# Side-chain substitutions in a minibinder against SH2 domain containing 1B

The target, SH2 domain containing 1B from Laurasiatheria, presents a chemically mixed site. Aromatic and aliphatic side chains on its strands and loops lie among basic residues and exposed backbone groups. A binder has to cover the nonpolar surface while compensating for the water it displaces from the polar atoms alongside.

Target sequence: MDLPYYHGPLSKRACEKLLLQDGADGSFLLRDSESVPGALCLCVSFKDFVYTYRIFREKNGYHVQTVEGVQKQLFPNLERLISKFRKPNQGLVVALQKPVARRSPCPSGGRLGLEPDDDYENDSSDYVKVLP

Starting design, an 80-residue minibinder: PEPGEPIPDATWARFQDMAVRLMRLIKALRGARGARARRLARRVRRAARRLKRYQRRHGFLYFPQLDDADALVRDDEENQ

The two are predicted to dock like this:
């Protein structure tokens, strides 16, 4: 299941950075839940905050966590779930509008991202983590 | 009521206002200490309880950041 807005194990802080850089309400993405293995998080921006909704995976589909007494809706796949919540007033804080893709196109001269911190692990500097 | 029917506009707008207020209070609590933190923790607790009741009454979906609010309030009380 390869959705362009599925980011895998993206951290909460990285998610907030991505969703808030666009400045628009309703930007969204999916990521893995850190607290519930196998669950997903649907994250959406609204007025400078990111709201997170947990999605549980069941044998026959997906549902979003509900408050006690609110009826669950089971969706056969994530596309149907996202399609429902693109409609206004369906129970989210804001309707889903712009999916934020996992990868943005970069020019072939992508050095701008590498220079700030050159301590990437591939240096295999073999000794540093042990000293302290 | 049928599943999937839209929530009325006024109800949705009120929920949005309550949610933003809660998130602002949580942010302020994370940056506070001492007596200000205790005051903010009480406000966070009150706002979160009110929001949860509103969600249950009107069918809004749950977001786990409400659990984080409860954890932040408990931590502040123990560090008193």
């Amino acid at each position: 299941m390869d959705l362009p807005y599925y980011h895998g194990p993206l951290s909460k802080r990285a998610c907030e950075k991505l969703l808030l850089q666009d400045g628009a309400d309703g930007s969204f993405l999916l990521r893995d839940s850190e607290s519930v293995p196998g669950a997903l998080c649907l994250c959406v921006s609204f007025k400078d905050f990111v709201y997170t909704y947990r999605i549980f995976r069941e044998k026959n589909g997906y549902h979003v966590q509900t408050v006690e007494g609110v009826q669950k809706q089971l969706f056969p796949n994530l596309e149907r779930l996202i399609s429902k919540f693109r409609k206004p007033n369906q129970g989210l804080v804001v309707a889903l509008q712009k999916p934020v893709a996992r990868r943005s196109p970069c020019p072939s001269g992508g050095r701008l991202g590498l220079e700030p911190d050159d301590d990437y692990e591939n240096d295999s500097s073999d000794y540093v983590k042990v000293l302290p | 009521p049928e599943p999937g029917e839209p929530i009325p506009d006024a109800t949705w707008a009120r929920f949005q206002d309550m949610a933003v207020r809660l998130m602002r209070l949580i942010k302020a609590l994370r940056g506070a200490r001492g007596a200000r933190a205790r005051r903010l923790a009480r406000r966070v607790r009150r706002a979160a309880r009110r929001l949860k009741r509103y969600q249950r009454r009107h069918g809004f979906l749950y977001f786990p950041q409400l659990d984080d609010a409860d954890a932040l309030v408990r931590d502040d009380e123990e560090n008193q």

All structures and outcomes described here are computed predictions, and none rests on a binding measurement.

In the starting design, helix 1 of the binder runs from the target loop spanning P88 to V94 across to target F46, F49 and Y51. The binder loop after helix 2 meets target Y53, V64 to V67, F85 and G91, and the start of helix 3 lies against the target strand carrying T52 and R54. Each variant is made from and compared with the baseline, the best design up to that point, which is initially the starting design.

## V20L

The predicted effect of V20L on binding is neutral. Binder V20, in helix 1, rests against target F46 and K47, and leucine keeps the same partners. The extra carbon reaches nothing new, which suggests that valine already covers the available surface. The baseline keeps V20.

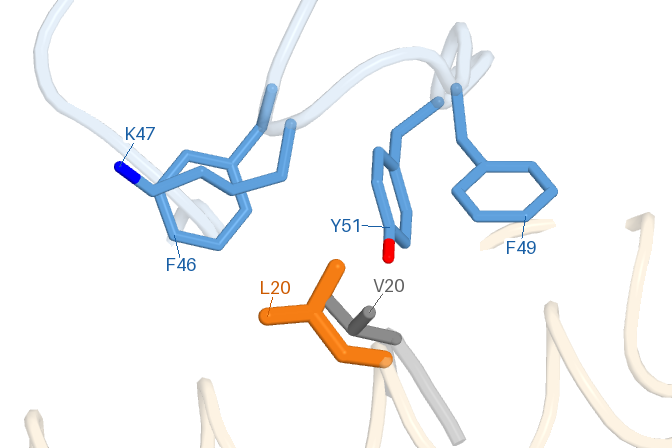
Close-up of V20L, with the old side chain in gray, the new one in orange and target F46, K47, F49 and Y51 in blue. Only one of the repeated predictions is pictured each time, with dashes for its possible hydrogen bonds; the text goes by what most predictions agree on, which may be fewer bonds.

## Q16F

The Q16F variant is predicted to engage the target far less strongly than the baseline does. Binder Q16, in helix 1, lies against target F46 and V93 and forms a hydrogen bond to the V93 backbone. With phenylalanine the binder cannot be placed reliably, so the new contacts are unknown. A phenyl ring cannot supply that hydrogen bond and may also be too bulky for the space. Q16 is retained.

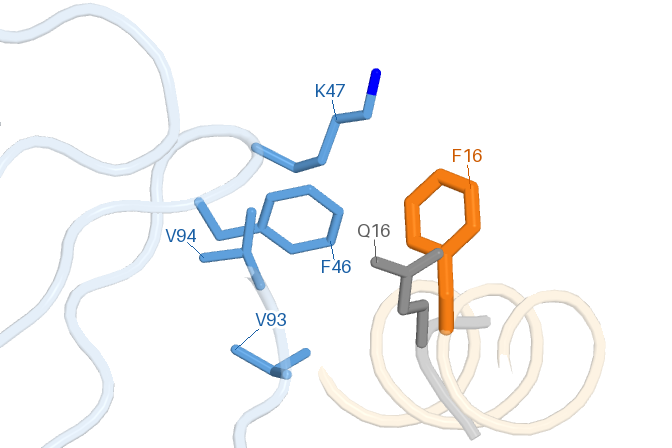
Close-up of Q16F with target F46, K47, V93 and V94.

## A19E

A19E probably makes a worse binder, according to the prediction. Binder A19, in helix 1, touches target Y51, and glutamate extends to target V93 as well. Binder F15 then loses its contact with V93, while binder L61 gains contact with target L92 but loses its backbone hydrogen bond with target G91. The longer side chain appears to disturb the surrounding fit, and a carboxylate in this largely nonpolar setting may add a desolvation cost. The substitution is not kept.

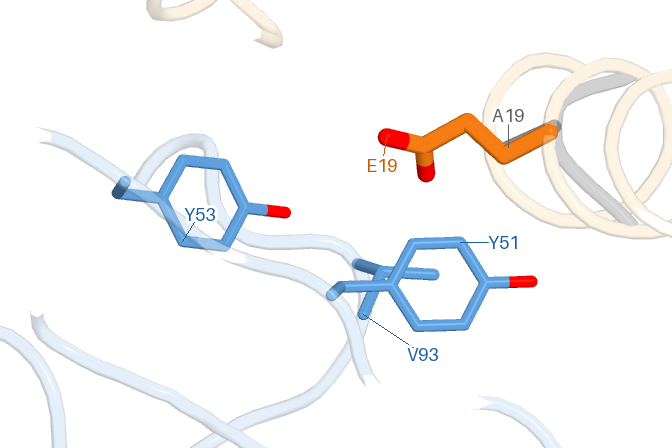
A19E with target Y51, Y53 and V93, the old binder superimposed on the new pose.

## V20I

The V20I variant shows essentially unchanged predicted binding to the target. Isoleucine lies against target F46 and K47, as valine does. Together with V20L, this suggests that the patch accepts medium-sized aliphatic side chains regardless of where they branch. The baseline is unchanged.

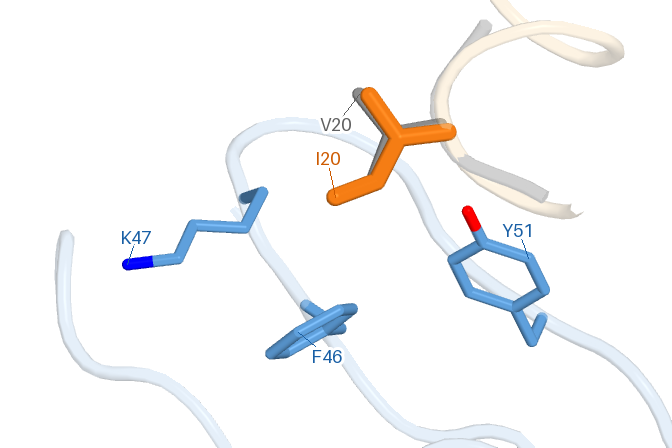
Close-up of V20I with target F46, K47 and Y51.

## P3T

The computed effect of P3T on binding is neutral. Binder P3, in the N-terminal loop, touches target Q71, whereas threonine makes no persistent contact with the target. Neither the Q71 contact nor the rigidity of the proline ring therefore seems to contribute much. P3 stays in the baseline.

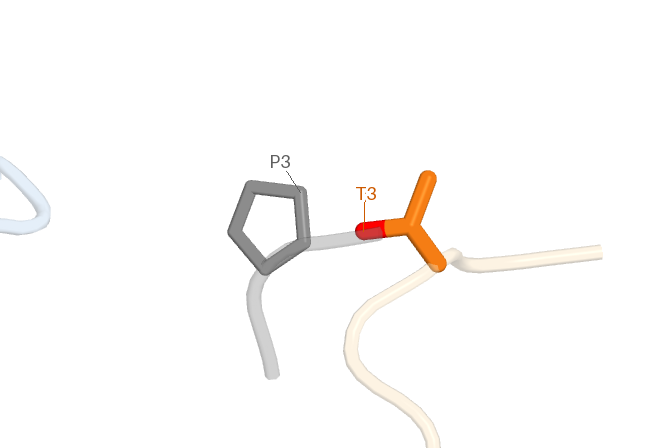
P3T with the old binder superimposed on the new pose and no target residue near enough to be drawn.

## P3Y

The P3Y variant is expected to engage the target about as strongly as the baseline does. Tyrosine gives up the contact with target Q71 and only grazes target K84. An aromatic ring generally helps when it can be buried, and this one apparently finds little to settle against. It is not carried forward.

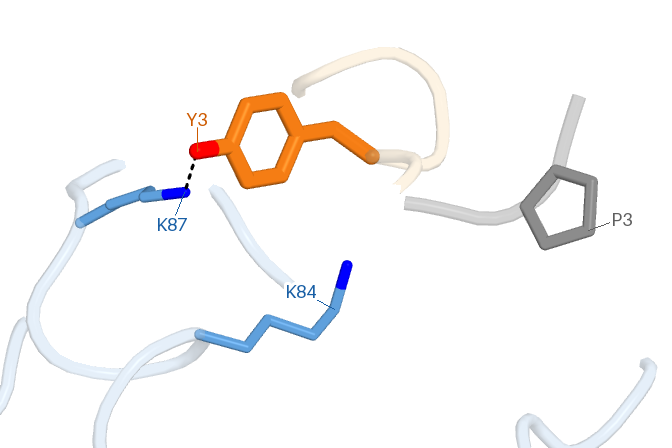
P3Y with target K84 and K87, the old binder superimposed on the new pose.

## E5T

The prediction marks E5T as a probably neutral change. Binder E5, also in the N-terminal loop, has only a glancing contact with target N89, and threonine has no stable partner. Removing the negative charge presumably costs little because the glutamate makes no salt bridge with the target. The baseline keeps E5.

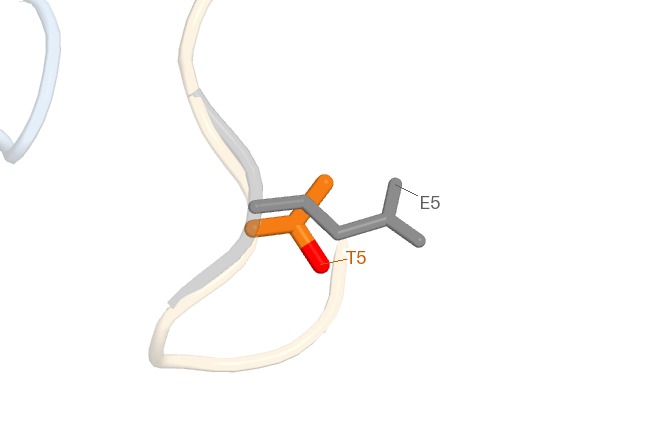
Close-up of E5T, with no target residue near enough to be drawn.

## I7F

The I7F variant shows about the same modelled binding as the baseline. Binder I7, in the loop before helix 1, lies against target N89 and hydrogen-bonds to it through the binder main chain. Phenylalanine preserves these interactions and also reaches target Q90 and G91. The wider contact brings no evident benefit, so the main chain may matter more here than the side chain. I7 is retained.

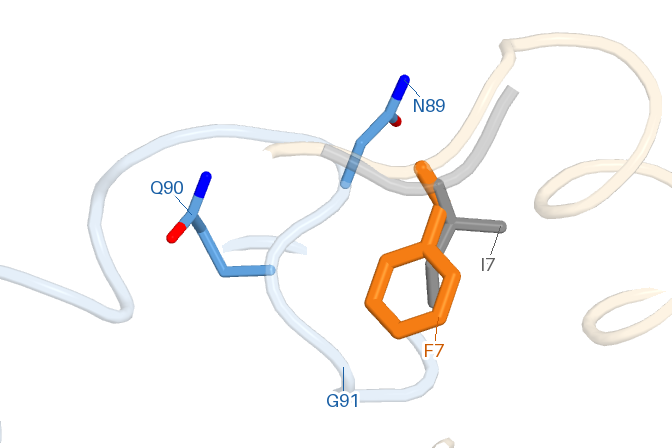
Close-up of I7F with target N89, Q90 and G91.

## L61F

The effect of L61F on binding is predicted to be neutral. Binder L61, in the loop after helix 2, sits among target Y53, V64, F85 and G91 and shares a backbone hydrogen bond with G91. Phenylalanine keeps all of these and adds contact with target T66 and L92. This largely hydrophobic pocket seems to have room for a ring while being adequately filled by leucine, which stays in the baseline.

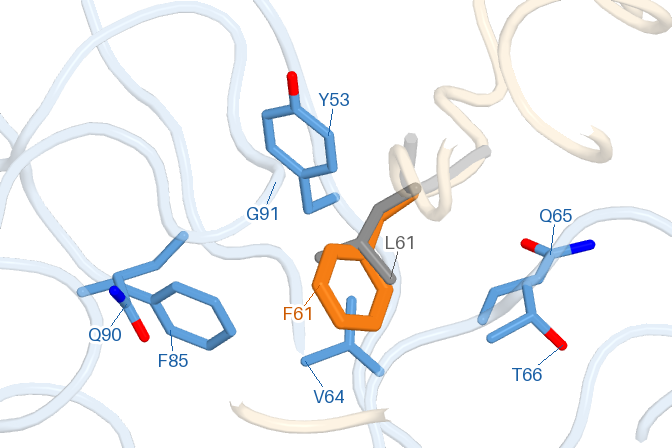
Close-up of L61F with target Y53, V64, Q65, T66, F85, Q90 and G91.

## Q65K

The Q65K variant of the binder is predicted to engage the target about as strongly as the baseline does. Binder Q65, in helix 3, hydrogen-bonds to the backbone of target V50 and T52. Lysine instead lies along target T52 and R54 and makes a main-chain hydrogen bond with T52, but brings its positive charge close to target R31 and R54.

Elsewhere, binder W12 gains contact with target A95. Binder L61 leaves target Y53, V64 and F85, gaining contact with target V70 and a backbone hydrogen bond with target V67. Gains and losses may offset one another, although the contacts alone do not establish this. The substitution is not kept.

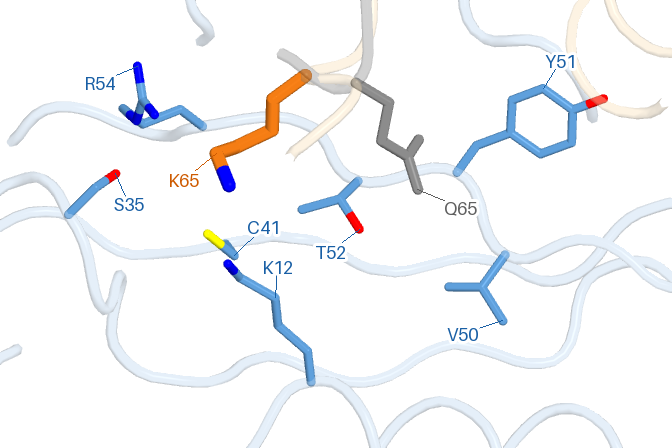
Close-up of binder Q65K with target K12, S35, C41, V50, Y51, T52 and R54.

## Y62P

Y62P is probably a neutral change, as modelled. Binder Y62, in the loop before helix 3, lies over target Q65, T66 and V67 and shares a backbone hydrogen bond with target Q65. Proline, which has no amide hydrogen, loses that bond but touches the same residues. Either the bond and the phenol ring contribute little, or a stiffer loop compensates for them. The baseline keeps Y62.

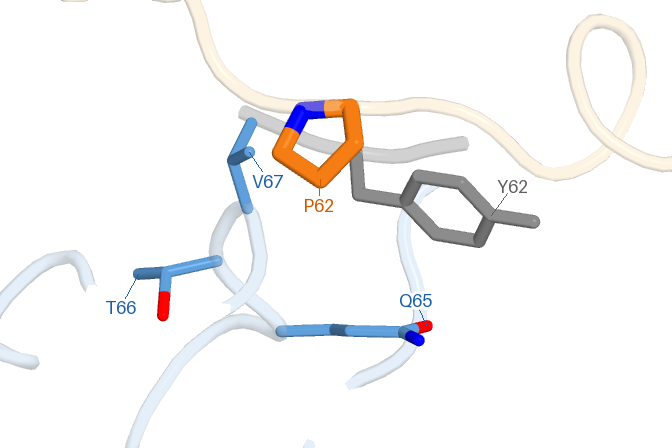
Close-up of Y62P with target Q65, T66 and V67.

## Q16L

The Q16L variant shows greatly reduced predicted binding to the target. Leucine still touches target F46 and V93, but the hydrogen bond to the V93 backbone is gone and the binder shifts position. Binder I7 loses its bond to the backbone of target N89, and binder W12 and F60 lose contact with target V94 and G91, respectively. New contacts from binder L61 to target V70, and from binder Y62 to target Y53 and V64, do not compensate.

Since both leucine and phenylalanine fare badly, the likeliest common cause is loss of the glutamine amide, which may hold helix 1 in register. Q16 is retained.

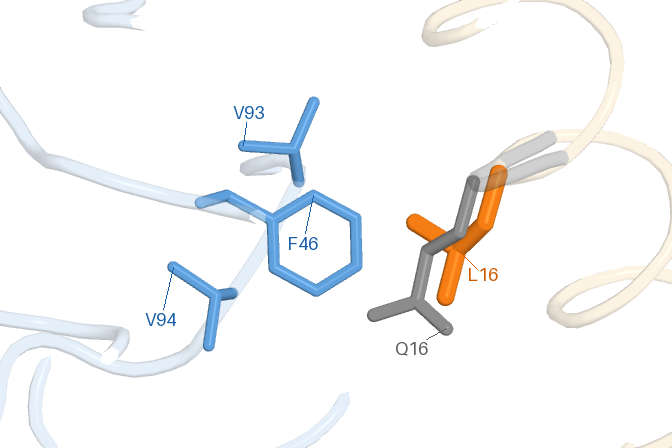
Close-up of Q16L with target F46, V93 and V94.

## P6E

The modelled effect of P6E on binding is neutral. Binder P6, in the N-terminal loop, only brushes target N89 and Q90, and glutamate does the same. The position is probably exposed enough for a new charge to remain solvated. The baseline is unchanged.

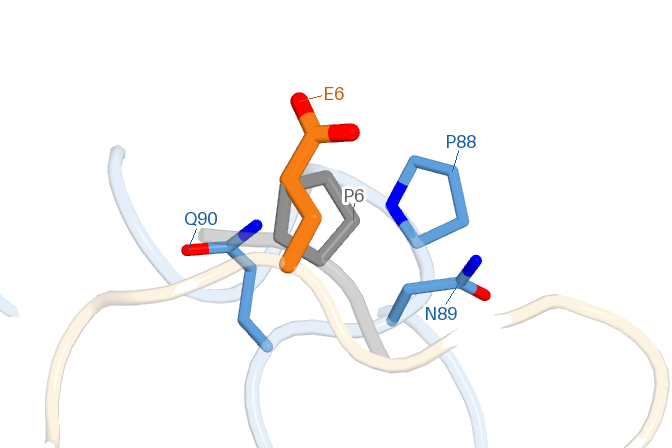
Close-up of P6E with target P88, N89 and Q90.

## P3K

The P3K variant is computed to engage the target about as strongly as the baseline does. Lysine loses the proline's contact with target Q71 and finds no lasting replacement. With small polar, aromatic and basic substitutions all tolerated, binder position 3 appears peripheral to the interface. P3 stays.

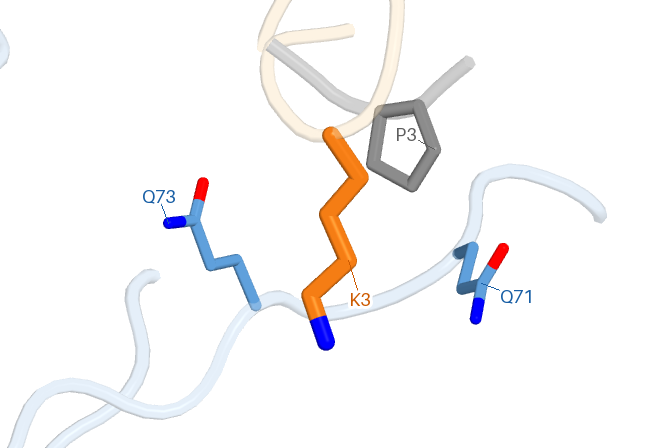
Close-up of P3K with target Q71 and Q73.

## A19L

By prediction, A19L probably gives a worse binder. Leucine keeps the alanine's contact with target Y51 and reaches target V93, while binder F15 loses its own contact with V93. Glutamate causes the same exchange, so size is a more plausible shared cause than charge. Helix 1 seems to pass too close to the target here to accommodate a long side chain comfortably. A19 is retained.

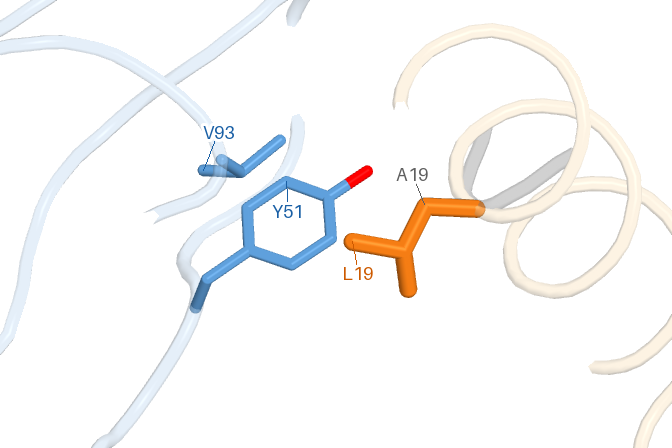
Close-up of A19L with target Y51 and V93.

## W12Q

The W12Q variant shows improved predicted binding to the target. Binder W12, in helix 1, covers target P88, N89, V93 and V94 and hydrogen-bonds to the backbone of target L92. Glutamine rests against N89 alone, but hydrogen-bonds to the backbone of both L92 and V93.

An indole nitrogen can only donate a hydrogen bond, whereas a side-chain amide can both donate and accept. Satisfying the exposed backbone of this target loop appears to be worth more than covering it with a large ring. W12Q is carried forward as the new baseline.

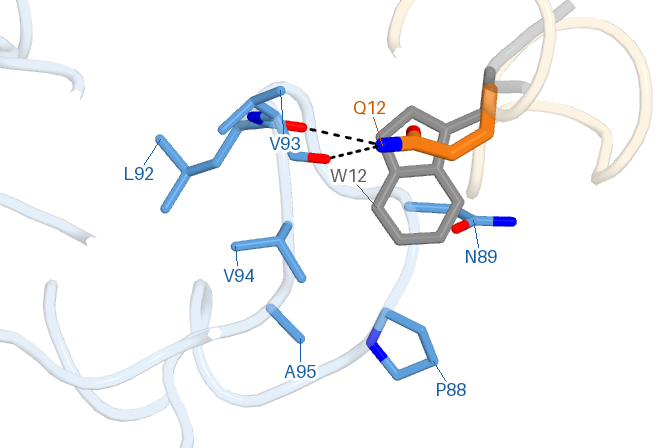
Close-up of W12Q with target P88, N89, L92, V93, V94 and A95.

## Q12I

The predicted effect of Q12I on binding is detrimental. Isoleucine keeps the contact with target N89 but cannot form the glutamine's hydrogen bonds to the backbone of target L92 and V93. Farther along helix 1, binder K27 loses contact with target F49. The result supports the inference that glutamine helps through its polar group, and not simply by being smaller than tryptophan. The baseline keeps Q12.

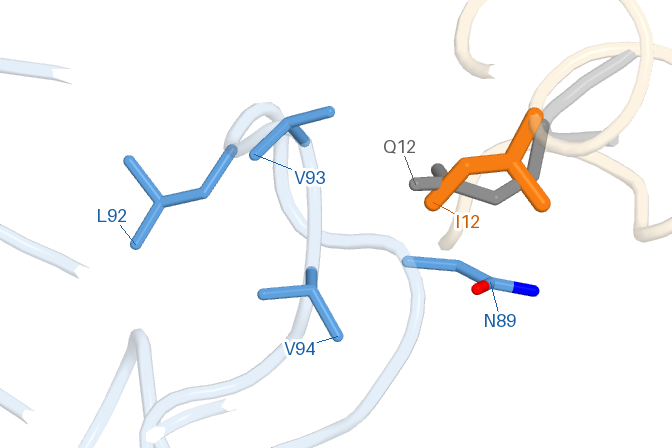
Close-up of Q12I with target N89, L92, V93 and V94.

## R24V

The R24V variant is expected to engage the target about as strongly as the baseline does. Binder R24, in helix 1, leans on target F49, and valine maintains that contact. The ring apparently needs only some neighbouring surface from this position, with little dependence on a positive charge. The substitution is not kept.

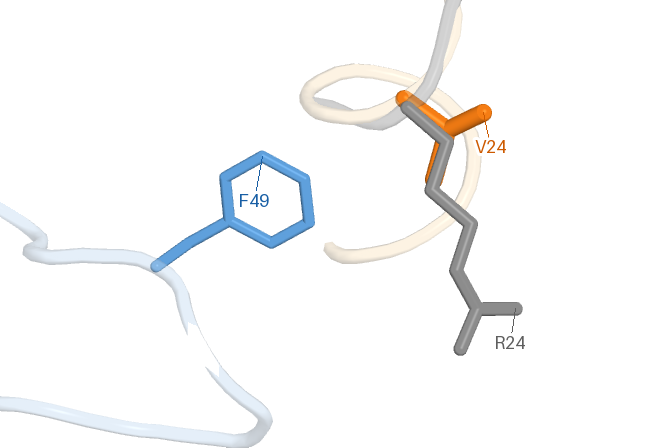
Close-up of R24V with target F49.

## P64E

P64E probably makes a better binder, according to the prediction. Binder P64, at the start of helix 3, simply rests against target R54. Glutamate lies along target T52 and R54, forms a salt bridge with R54 and shares a backbone hydrogen bond with T52. Relative to the baseline, binder Q65 also gains a hydrogen bond to the T52 backbone, and binder D67 gains a salt bridge with R54.

The substitution both frees a backbone amide and places an acid beside a basic target residue. Either could account for the improvement, and this variant does not separate them. P64E is carried forward.

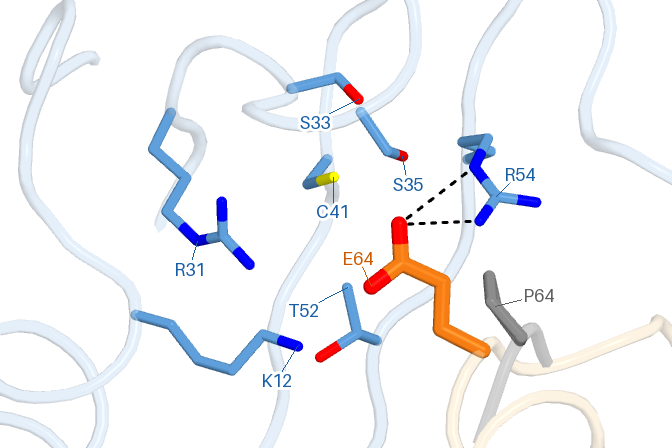
Close-up of P64E with target K12, R31, S33, S35, C41, T52 and R54.

## W12Q/P64E

The best design overall is W12Q/P64E. Its predicted binding is far better than that of the starting design, and its interface is modelled with confidence.

Final sequence: PEPGEPIPDATQARFQDMAVRLMRLIKALRGARGARARRLARRVRRAARRLKRYQRRHGFLYFEQLDDADALVRDDEENQ

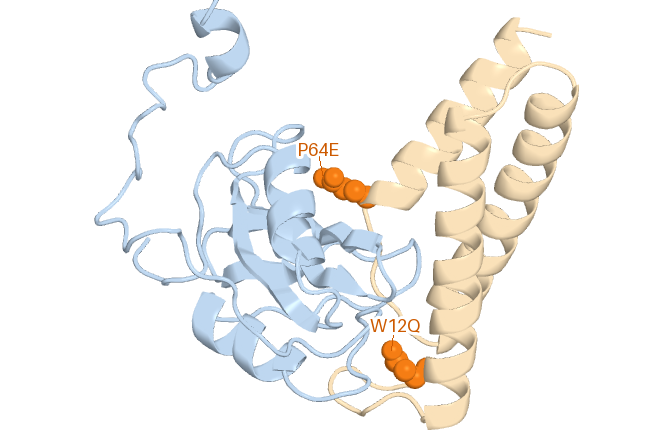
The whole final complex, with the target in pale blue, the binder in pale orange and the side chains changed by W12Q/P64E as orange spheres.

## What the target asks of a binder

The predictions favor side chains that hydrogen-bond to the target backbone at L92 and V93. Glutamine is the best residue tested at both binder positions 12 and 16, and hydrophobic replacements are disfavored, especially at 16. Binder position 19, facing target Y51, is best kept small, since both a charged and a nonpolar longer side chain lower predicted binding. At the start of helix 3, the predictions favor glutamate over proline at binder position 64, where it pairs with the backbone of target T52 and joins binder D67 in countering the charge of target R54.

The nonpolar contacts tested elsewhere are more permissive. Binder position 20 accepts valine, leucine or isoleucine against target F46 and K47, and position 61 accepts leucine or phenylalanine among target Y53, V64 and F85. The substitutions tried at binder positions 3, 5, 6, 7, 24, 62 and 65 make little predicted difference. Overall, the predictions favor a binder that keeps its hydrophobic cover, satisfies the target's exposed backbone and meets R54 with acidic side chains, while avoiding bulk at position 19 and any trade of the amides at 12 and 16 for nonpolar surface.